# Designing a nanobody against the phosphatase PhoE

How does a binder grip a surface where acidic side chains, basic side chains and exposed backbone lie close together? A charge that attracts one neighbour may repel the next, and burying a polar group is costly unless it finds a partner. This is the problem at a site on PhoE, a broad specificity phosphatase from the Terrabacteria group.

Target sequence: MTKFYFIRHGETDFTLADTKIYKNWGFNMLPLSNKGVEQIKATAKDKRLKSAKIIVTSPYGRAMHSAAIISKELGIDLVVETNLHEWVANIDYNYIPDDEAKENLKEFFKNDGEKSNDPKYNYETANSMKDRVYLVLEKYKNYGEVIIVCHGLLMERFLDVCEVSNGEIVEYILE

Starting nanobody: QVQLVESGGGLVQPGRSLRLSCAASGYLSRYYRAAWYRQAPGKQRELVASISSSGRTKYADSVKGRFTISRDNGKNTVYLQMNSLKPEDTAVYYCNVARGRYWGQGTQVTVSS

A model of the two together, with the target as the first chain:
Amino acid sequence: MTKFYFIRHGETDFTLADTKIYKNWGFNMLPLSNKGVEQIKATAKDKRLKSAKIIVTSPYGRAMHSAAIISKELGIDLVVETNLHEWVANIDYNYIPDDEAKENLKEFFKNDGEKSNDPKYNYETANSMKDRVYLVLEKYKNYGEVIIVCHGLLMERFLDVCEVSNGEIVEYILE
Amino acid sequence: QVQLVESGGGLVQPGRSLRLSCAASGYLSRYYRAAWYRQAPGKQRELVASISSSGRTKYADSVKGRFTISRDNGKNTVYLQMNSLKPEDTAVYYCNVARGRYWGQGTQVTVSS
Repeated sequence: MTKFYFIRHGETDFTLADTKIYKNWGFNMLPLSNKGVEQIKATAKDKRLKSAKIIVTSPYGRAMHSAAIISKELGIDLVVETNLHEWVANIDYNYIPDDEAKENLKEFFKNDGEKSNDPKYNYETANSMKDRVYLVLEKYKNYGEVIIVCHGLLMERFLDVCEVSNGEIVEYILE
Repeated sequence: QVQLVESGGGLVQPGRSLRLSCAASGYLSRYYRAAWYRQAPGKQRELVASISSSGRTKYADSVKGRFTISRDNGKNTVYLQMNSLKPEDTAVYYCNVARGRYWGQGTQVTVSS
């Protein structure tokens, strides 16, 4: 039995999001905003986290930045797990513009996270997100208490909750 | 943690109606999916109906057209309106949120002459 503390990364700094590097290729490398840093500093002091053995984080800049803050506060190691990345708007892992990604997200919600009947939509399903998160949890299921730093939609669909805030902790027990 | 309490079960004659209610101790709006399951003696628990946070519904073929699931997030309550009840609907009915993580204690529905 292992208790997982799922944490949504802090607020992202979007002030440079329209610049050449971050508009497309580097979008998921954006760091936390100053507010995001303060959110995670507060989260890192939550007493539930005191017995955590390890931090497992998404590779995205906002998640790794959050994980580094928590690691500094708690004095524990972190590891990166690619399978904790956020929902992808297409399963080819190609970058697509934000307006197209938003359309794919609308179709995702319209279908309750299931595959669309319209073949032009190739977004990641809710089950795909659940499967890849479960693979990560299985690797760490013998650690007792583990922090997972990841993303809103991934947490909502794996944990079946809505409206997850930046820096929010949601507990999960894997038996 | 959320606690779920079902009510509205009972003994009824075939063709009659019952309305089941499930009161949630936490904010129901927090949970994407709510559902009713049932379990007859000697059988596996089966999905009867589910409803998403946006109001989309799904029904088992055996109850489609007779049962209606709804949710009222403001009252933290999930409902199952069961019309045209048949003896085969006899079961313990369970409320569920979080895709099996939180279950009520169940309410007995018995349909017999």

Every structure and binding effect here comes from computational prediction, not measurement.

Numbering runs sequentially along each chain, without an antibody scheme. Residues named from 109 upward are the target's, and lower numbers are the nanobody's. Each round mutates the baseline, the best design so far.

## Round 1. What does R30K do in CDR1?

Result: R30K ranks lower than the baseline. Arg30 forms a salt bridge with target Glu168 and hydrogen bonds to the backbone of Cys162. Lysine keeps the charge, but the variant has no reliable pose, so its contacts cannot be read.

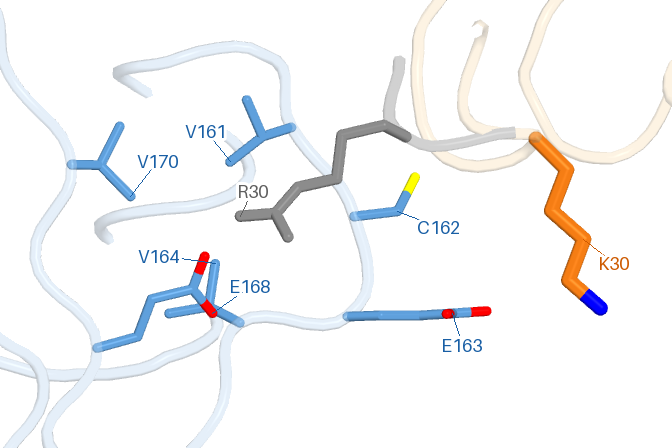
R30K near target Cys162 and Glu168, laid onto the baseline pose, with the old side chain gray, the new one orange and target residues blue. The close-ups each come from a single predicted structure, whose polar contacts are dashed; the text goes by what most predictions agree on, which may be fewer bonds.

## Round 2. How does A98R fare in CDR3?

Result: A98R is predicted to be harmful. Ala98 hydrogen bonds through its backbone to target Asp160. Arginine could in principle pair with that acid, but the variant docks uncertainly, perhaps because the space is tight.

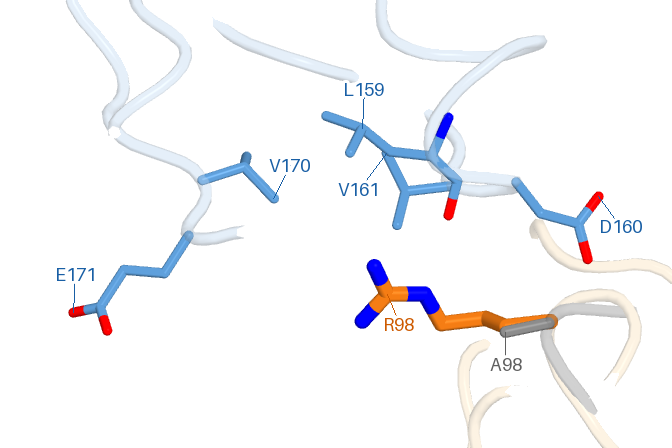
A98R near target Leu159 and Asp160, laid onto the baseline pose.

## Round 3. What follows from S29A in CDR1?

Result: This variant ranks lower. Ser29 only grazes target Cys162, and the alanine version cannot be placed with confidence. So faint a contact does not explain the loss.

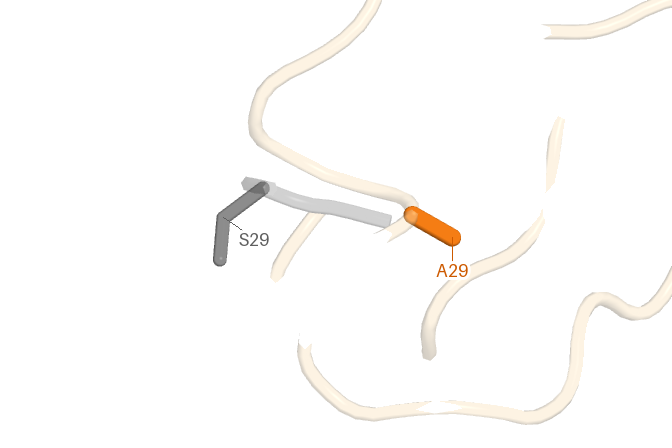
S29A laid onto the baseline pose, with no target residue close enough to draw.

## Round 4. What does Y32S change in CDR1?

Result: The mutation is predicted to be harmful. Tyr32 hydrogen bonds to target Asp112 and rests against it, Arg157, Asp160 and Cys162. Serine is probably too short to span these residues, and no dependable pose emerges.

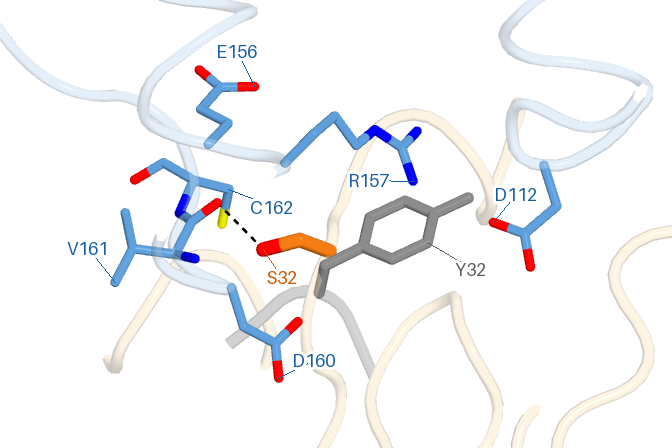
Y32S with target Asp112, Arg157, Asp160 and Cys162.

## Round 5. How does R30S compare?

Result: R30S ranks lower. Serine lacks the charge and reach behind Arg30's salt bridge to target Glu168. That may contribute, although the variant's placement is too uncertain to tell.

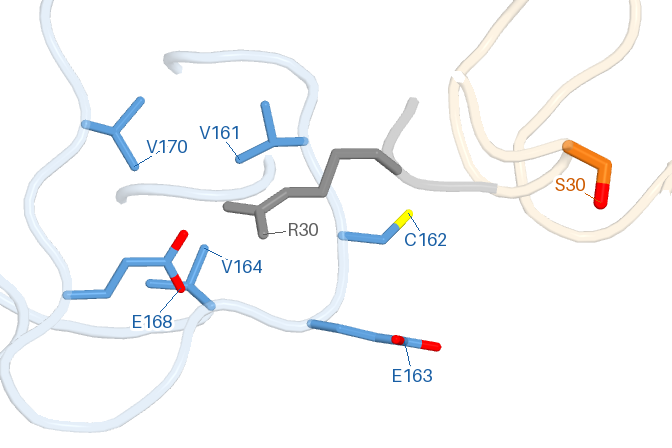
R30S near target Cys162 and Glu168, laid onto the baseline pose.

## Round 6. What does S52Y do in CDR2?

Result: Tyrosine here is predicted to be harmful. Ser52 just brushes target Asp112. A large, rigid ring may not fit the gap, but there is no trustworthy pose to confirm this.

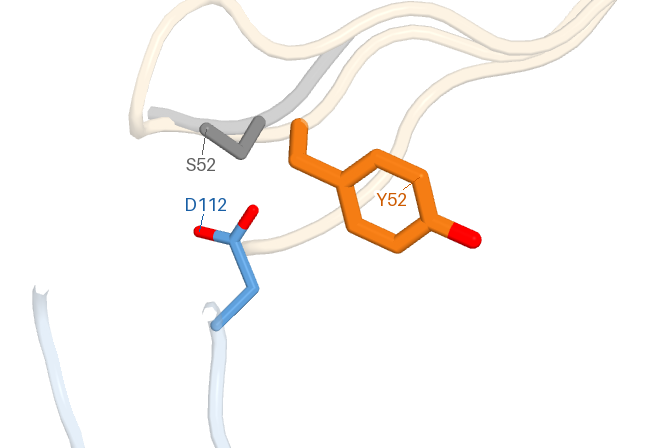
S52Y beside target Asp112.

## Round 7. How does R101A fare in CDR3?

Result: The variant ranks lower. Arg101 makes only glancing contact with target Leu159 and Glu171, yet with alanine the docking becomes uncertain. These contacts offer little explanation.

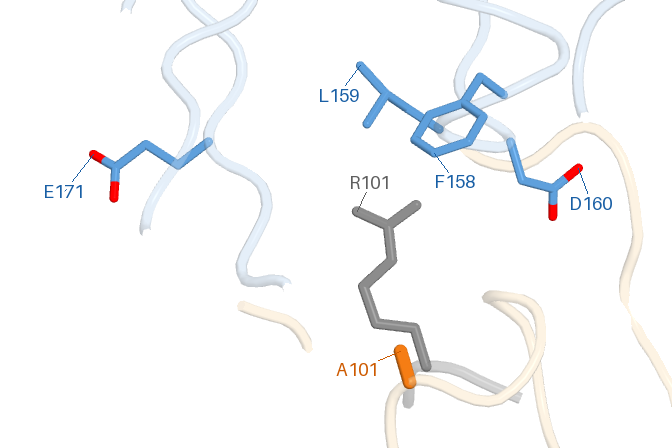
R101A near target Leu159 and Glu171, laid onto the baseline pose.

## Round 8. What do R30K and S52I do together?

Result: The pair ranks higher and becomes the baseline. Lys30 keeps arginine's bonds to target Cys162 and Glu168 and adds a hydrogen bond to the Glu163 backbone. Ile52 packs against Asp112, which serine scarcely reached. Ala98 and Arg99 lose their backbone hydrogen bonds to Asp160.

Since R30K alone ranks lower, S52I appears to make the difference, perhaps by filling a gap with a moderately sized side chain. Whether it helps without Lys30 is untested.

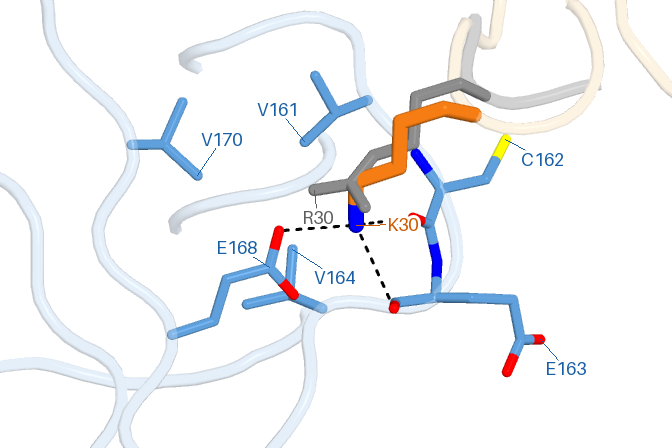
R30K, one of this round's mutations, with target Cys162, Glu163 and Glu168.

## Round 9. What follows from Y32F?

Result: Y32F ranks far lower. In this baseline, Tyr32 hydrogen bonds to target Asp112 and Arg157. Phenylalanine keeps the ring but lacks the hydroxyl, and the variant finds no convincing pose. A polar tip seems to matter among these charges.

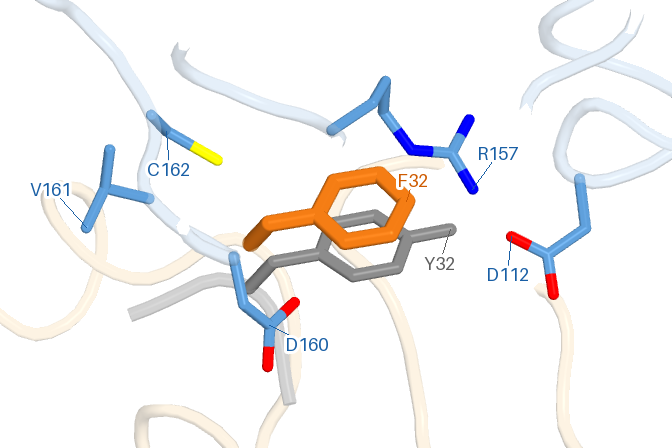
Y32F with target Asp112, Arg157 and Asp160.

## Round 10. What does A98G change?

Result: Glycine is predicted to be harmful. Ala98 now lightly touches target Leu159 and Asp160, while Gly98 grazes only Asp160. With arginine also ranking lower, alanine may offer a useful balance of small size and backbone restraint.

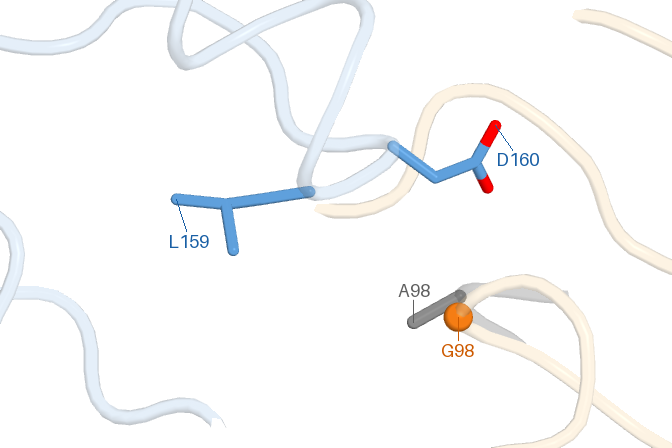
A98G beside target Leu159 and Asp160.

## Round 11. How does R101S compare?

Result: R101S ranks lower. Arg101 now hydrogen bonds to the backbone of target Leu159 and lies against Leu159 and Tyr172. Ser101 merely brushes Glu175. The Tyr32 hydrogen bond to Asp112 and the Arg33 backbone bond to Asp160 also disappear, suggesting that Arg101 helps seat the whole binder.

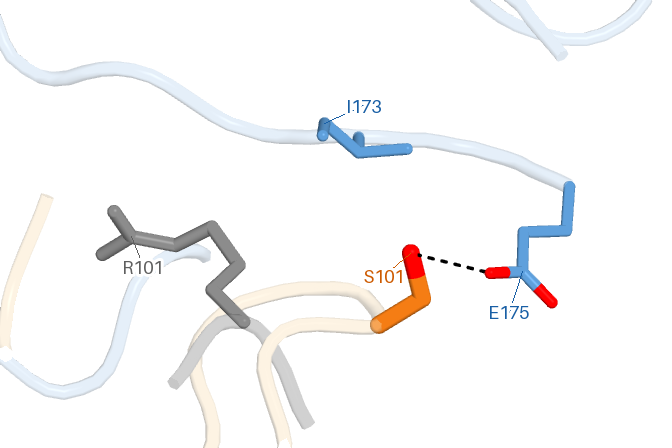
R101S near target Ile173 and Glu175, with the baseline binder laid onto the new pose.

## Round 12. What does Y32R do?

Result: Y32R is predicted to be helpful and is carried forward. Arg32 keeps tyrosine's packing on target Arg157, Asp160 and Cys162, along with its backbone bond to Asp160. Salt bridges to Asp112 and Asp160 replace the hydrogen bonds to Asp112 and Arg157. Pairing with these acids apparently outweighs repulsion from Arg157.

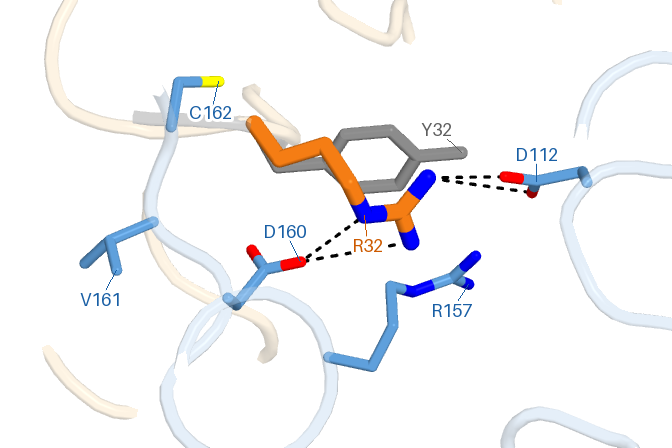
Y32R with target Asp112, Arg157 and Asp160.

## Round 13. How does R99G fare in CDR3?

Result: This variant ranks higher and becomes the baseline. Arg99 rests on target Asp160 but sits near the like charge of Lys130. Gly99 removes that pairing and regains a backbone hydrogen bond to Asp160. Less repulsion and a more adaptable backbone may both contribute.

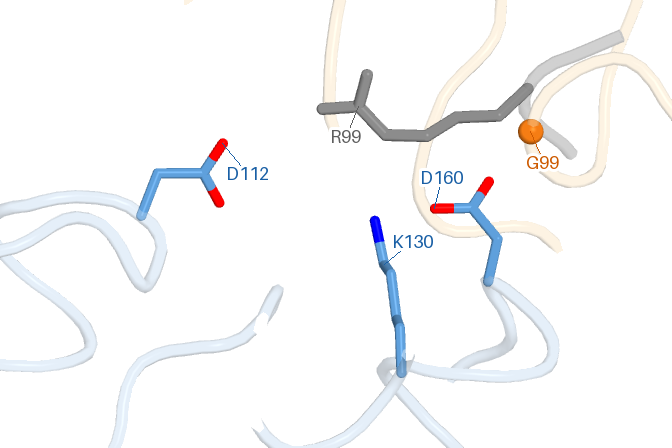
R99G near target Lys130 and Asp160.

## Round 14. What do K30R and R33A do together in CDR1?

Result: The combination ranks lower. Arg30 keeps the bonds to target Cys162 and Glu168 and packs against Val161, but loses lysine's hydrogen bond to the Glu163 backbone. Ala33 preserves Arg33's backbone bond to Asp160. The lost bond or the lost charge could matter, and neither mutation can be singled out.

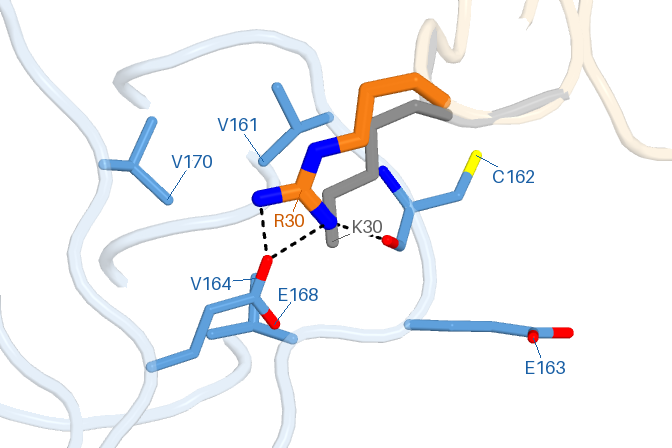
K30R, one of this round's mutations, with target Val161, Cys162, Glu163 and Glu168.

## Round 15. What follows from R101Y?

Result: R101Y is predicted to be harmful. Tyr101 still packs against target Tyr172, but trades arginine's contacts with Leu159 for a hydrogen bond to the Ile173 backbone. Lys30 gains packing on Val161. As alanine and serine also rank lower, arginine's long reach and positive, hydrogen-donating tip seem best suited here.

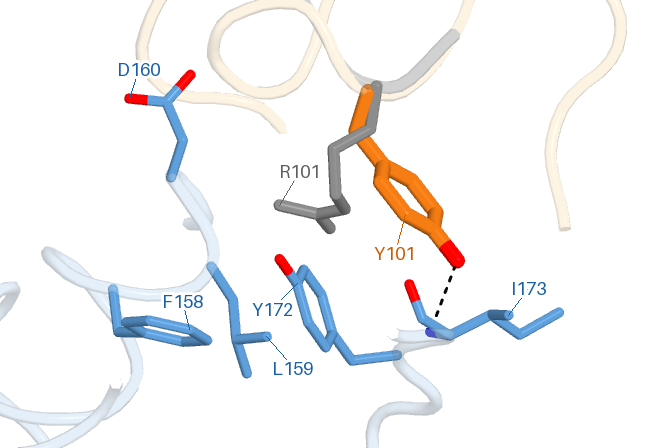
R101Y with target Leu159, Tyr172 and Ile173.

## Round 16. What does S54D change in CDR2?

Result: S54D is predicted to be helpful and joins the baseline. Neither Ser54 nor Asp54 makes lasting contact with the target, but nearby Arg56 gains a hydrogen bond to the backbone of target Phe109. The effect is probably indirect, with aspartate perhaps shaping the loop or orienting Arg56.

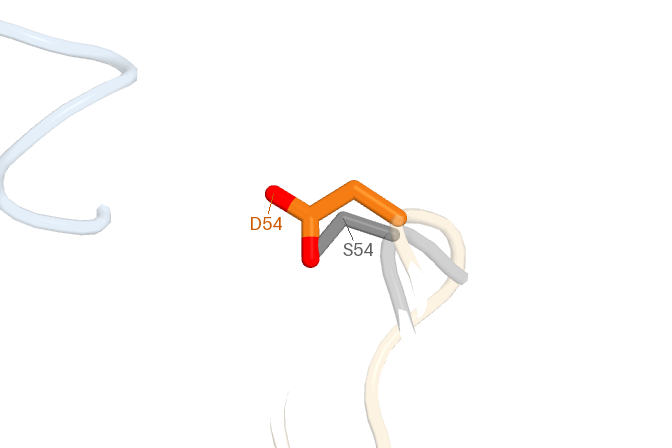
S54D, with no target residue close enough to draw.

## Round 17. How does R56G fare in CDR2?

Result: R56G ranks far lower. Arg56 hydrogen bonds to the backbone of target Phe109 and Lys110, in a helix, whereas Gly56 holds no steady contact. Lys30 also loses its bond to Glu163, although Ala98 regains a backbone bond to Asp160. Arg56 likely anchors this edge of the interface.

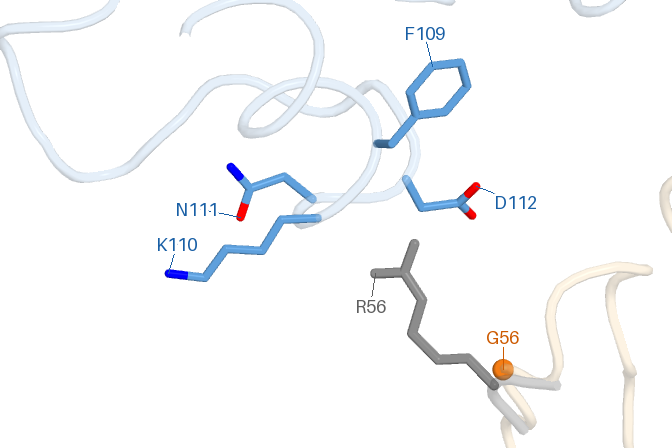
R56G near target Phe109 and Lys110.

## Round 18. What do R32F and S53R do together?

Result: The pair ranks far lower. Phe32 retains the packing and the backbone bond to target Asp160, but loses arginine's salt bridges to Asp112 and Asp160. In CDR2, Ser53 only skims Cys162, while Arg53 packs against it and forms a salt bridge with Glu156. Arg33 gains a salt bridge to Asp112 but comes near the like charge of Arg157.

Round 9 makes phenylalanine the likelier cause, though these mutations are not separated here.

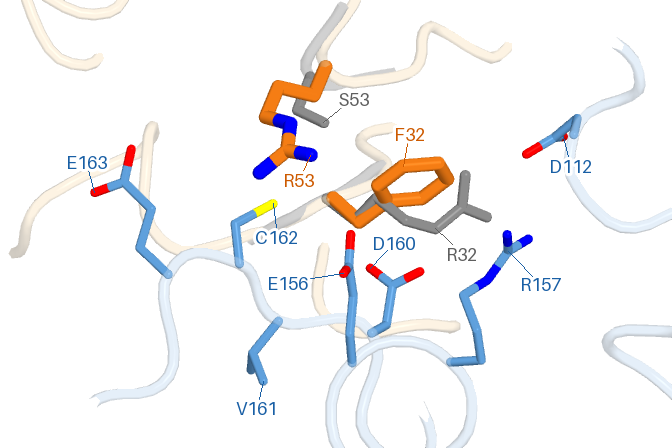
R32F and S53R with target Asp112, Glu156, Arg157, Asp160 and Cys162.

## The best design

The baseline from round 16, carrying R30K, Y32R, S52I, S54D and R99G, is the best overall. It ranks far higher than the start, and its predicted interface is confident.

Final nanobody: QVQLVESGGGLVQPGRSLRLSCAASGYLSKYRRAAWYRQAPGKQRELVASIISDGRTKYADSVKGRFTISRDNGKNTVYLQMNSLKPEDTAVYYCNVAGGRYWGQGTQVTVSS

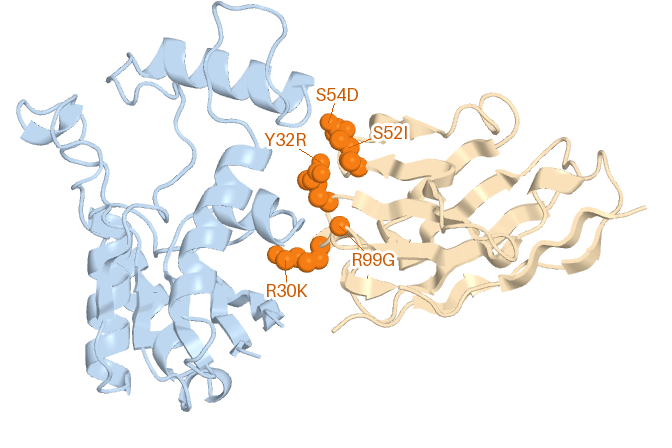
The final complex, with the target pale blue, the binder pale orange and side chains that differ from the start as orange spheres.

## What this target wants from a binder

The predictions favor a CDR1 that follows the target's loop from Asp160 to Glu163. Backbone hydrogen bonds from binder positions 30, 32 and 33 hold this stretch, while Tyr31 packs against Val161. Position 32 needs a long side chain with a polar tip, preferably arginine bridging Asp112 and Asp160. Lysine at 30 reaches Glu168, but is favored only in the company of Ile52.

On the flanks, the predictions favor arginine at 56 and 101, bonding to target backbone at Phe109 and Lys110 and at Leu159. Supporting positions prefer isoleucine at 52 against Asp112, aspartate at 54 outside direct contact, alanine at 98 and glycine at 99.

They disfavor serine or phenylalanine at 32, tyrosine at 52, and replacing Arg56 or Arg101. Positive charge is not welcome everywhere: arginine ranks below alanine at 98, and below glycine at 99, where it approaches target Lys130.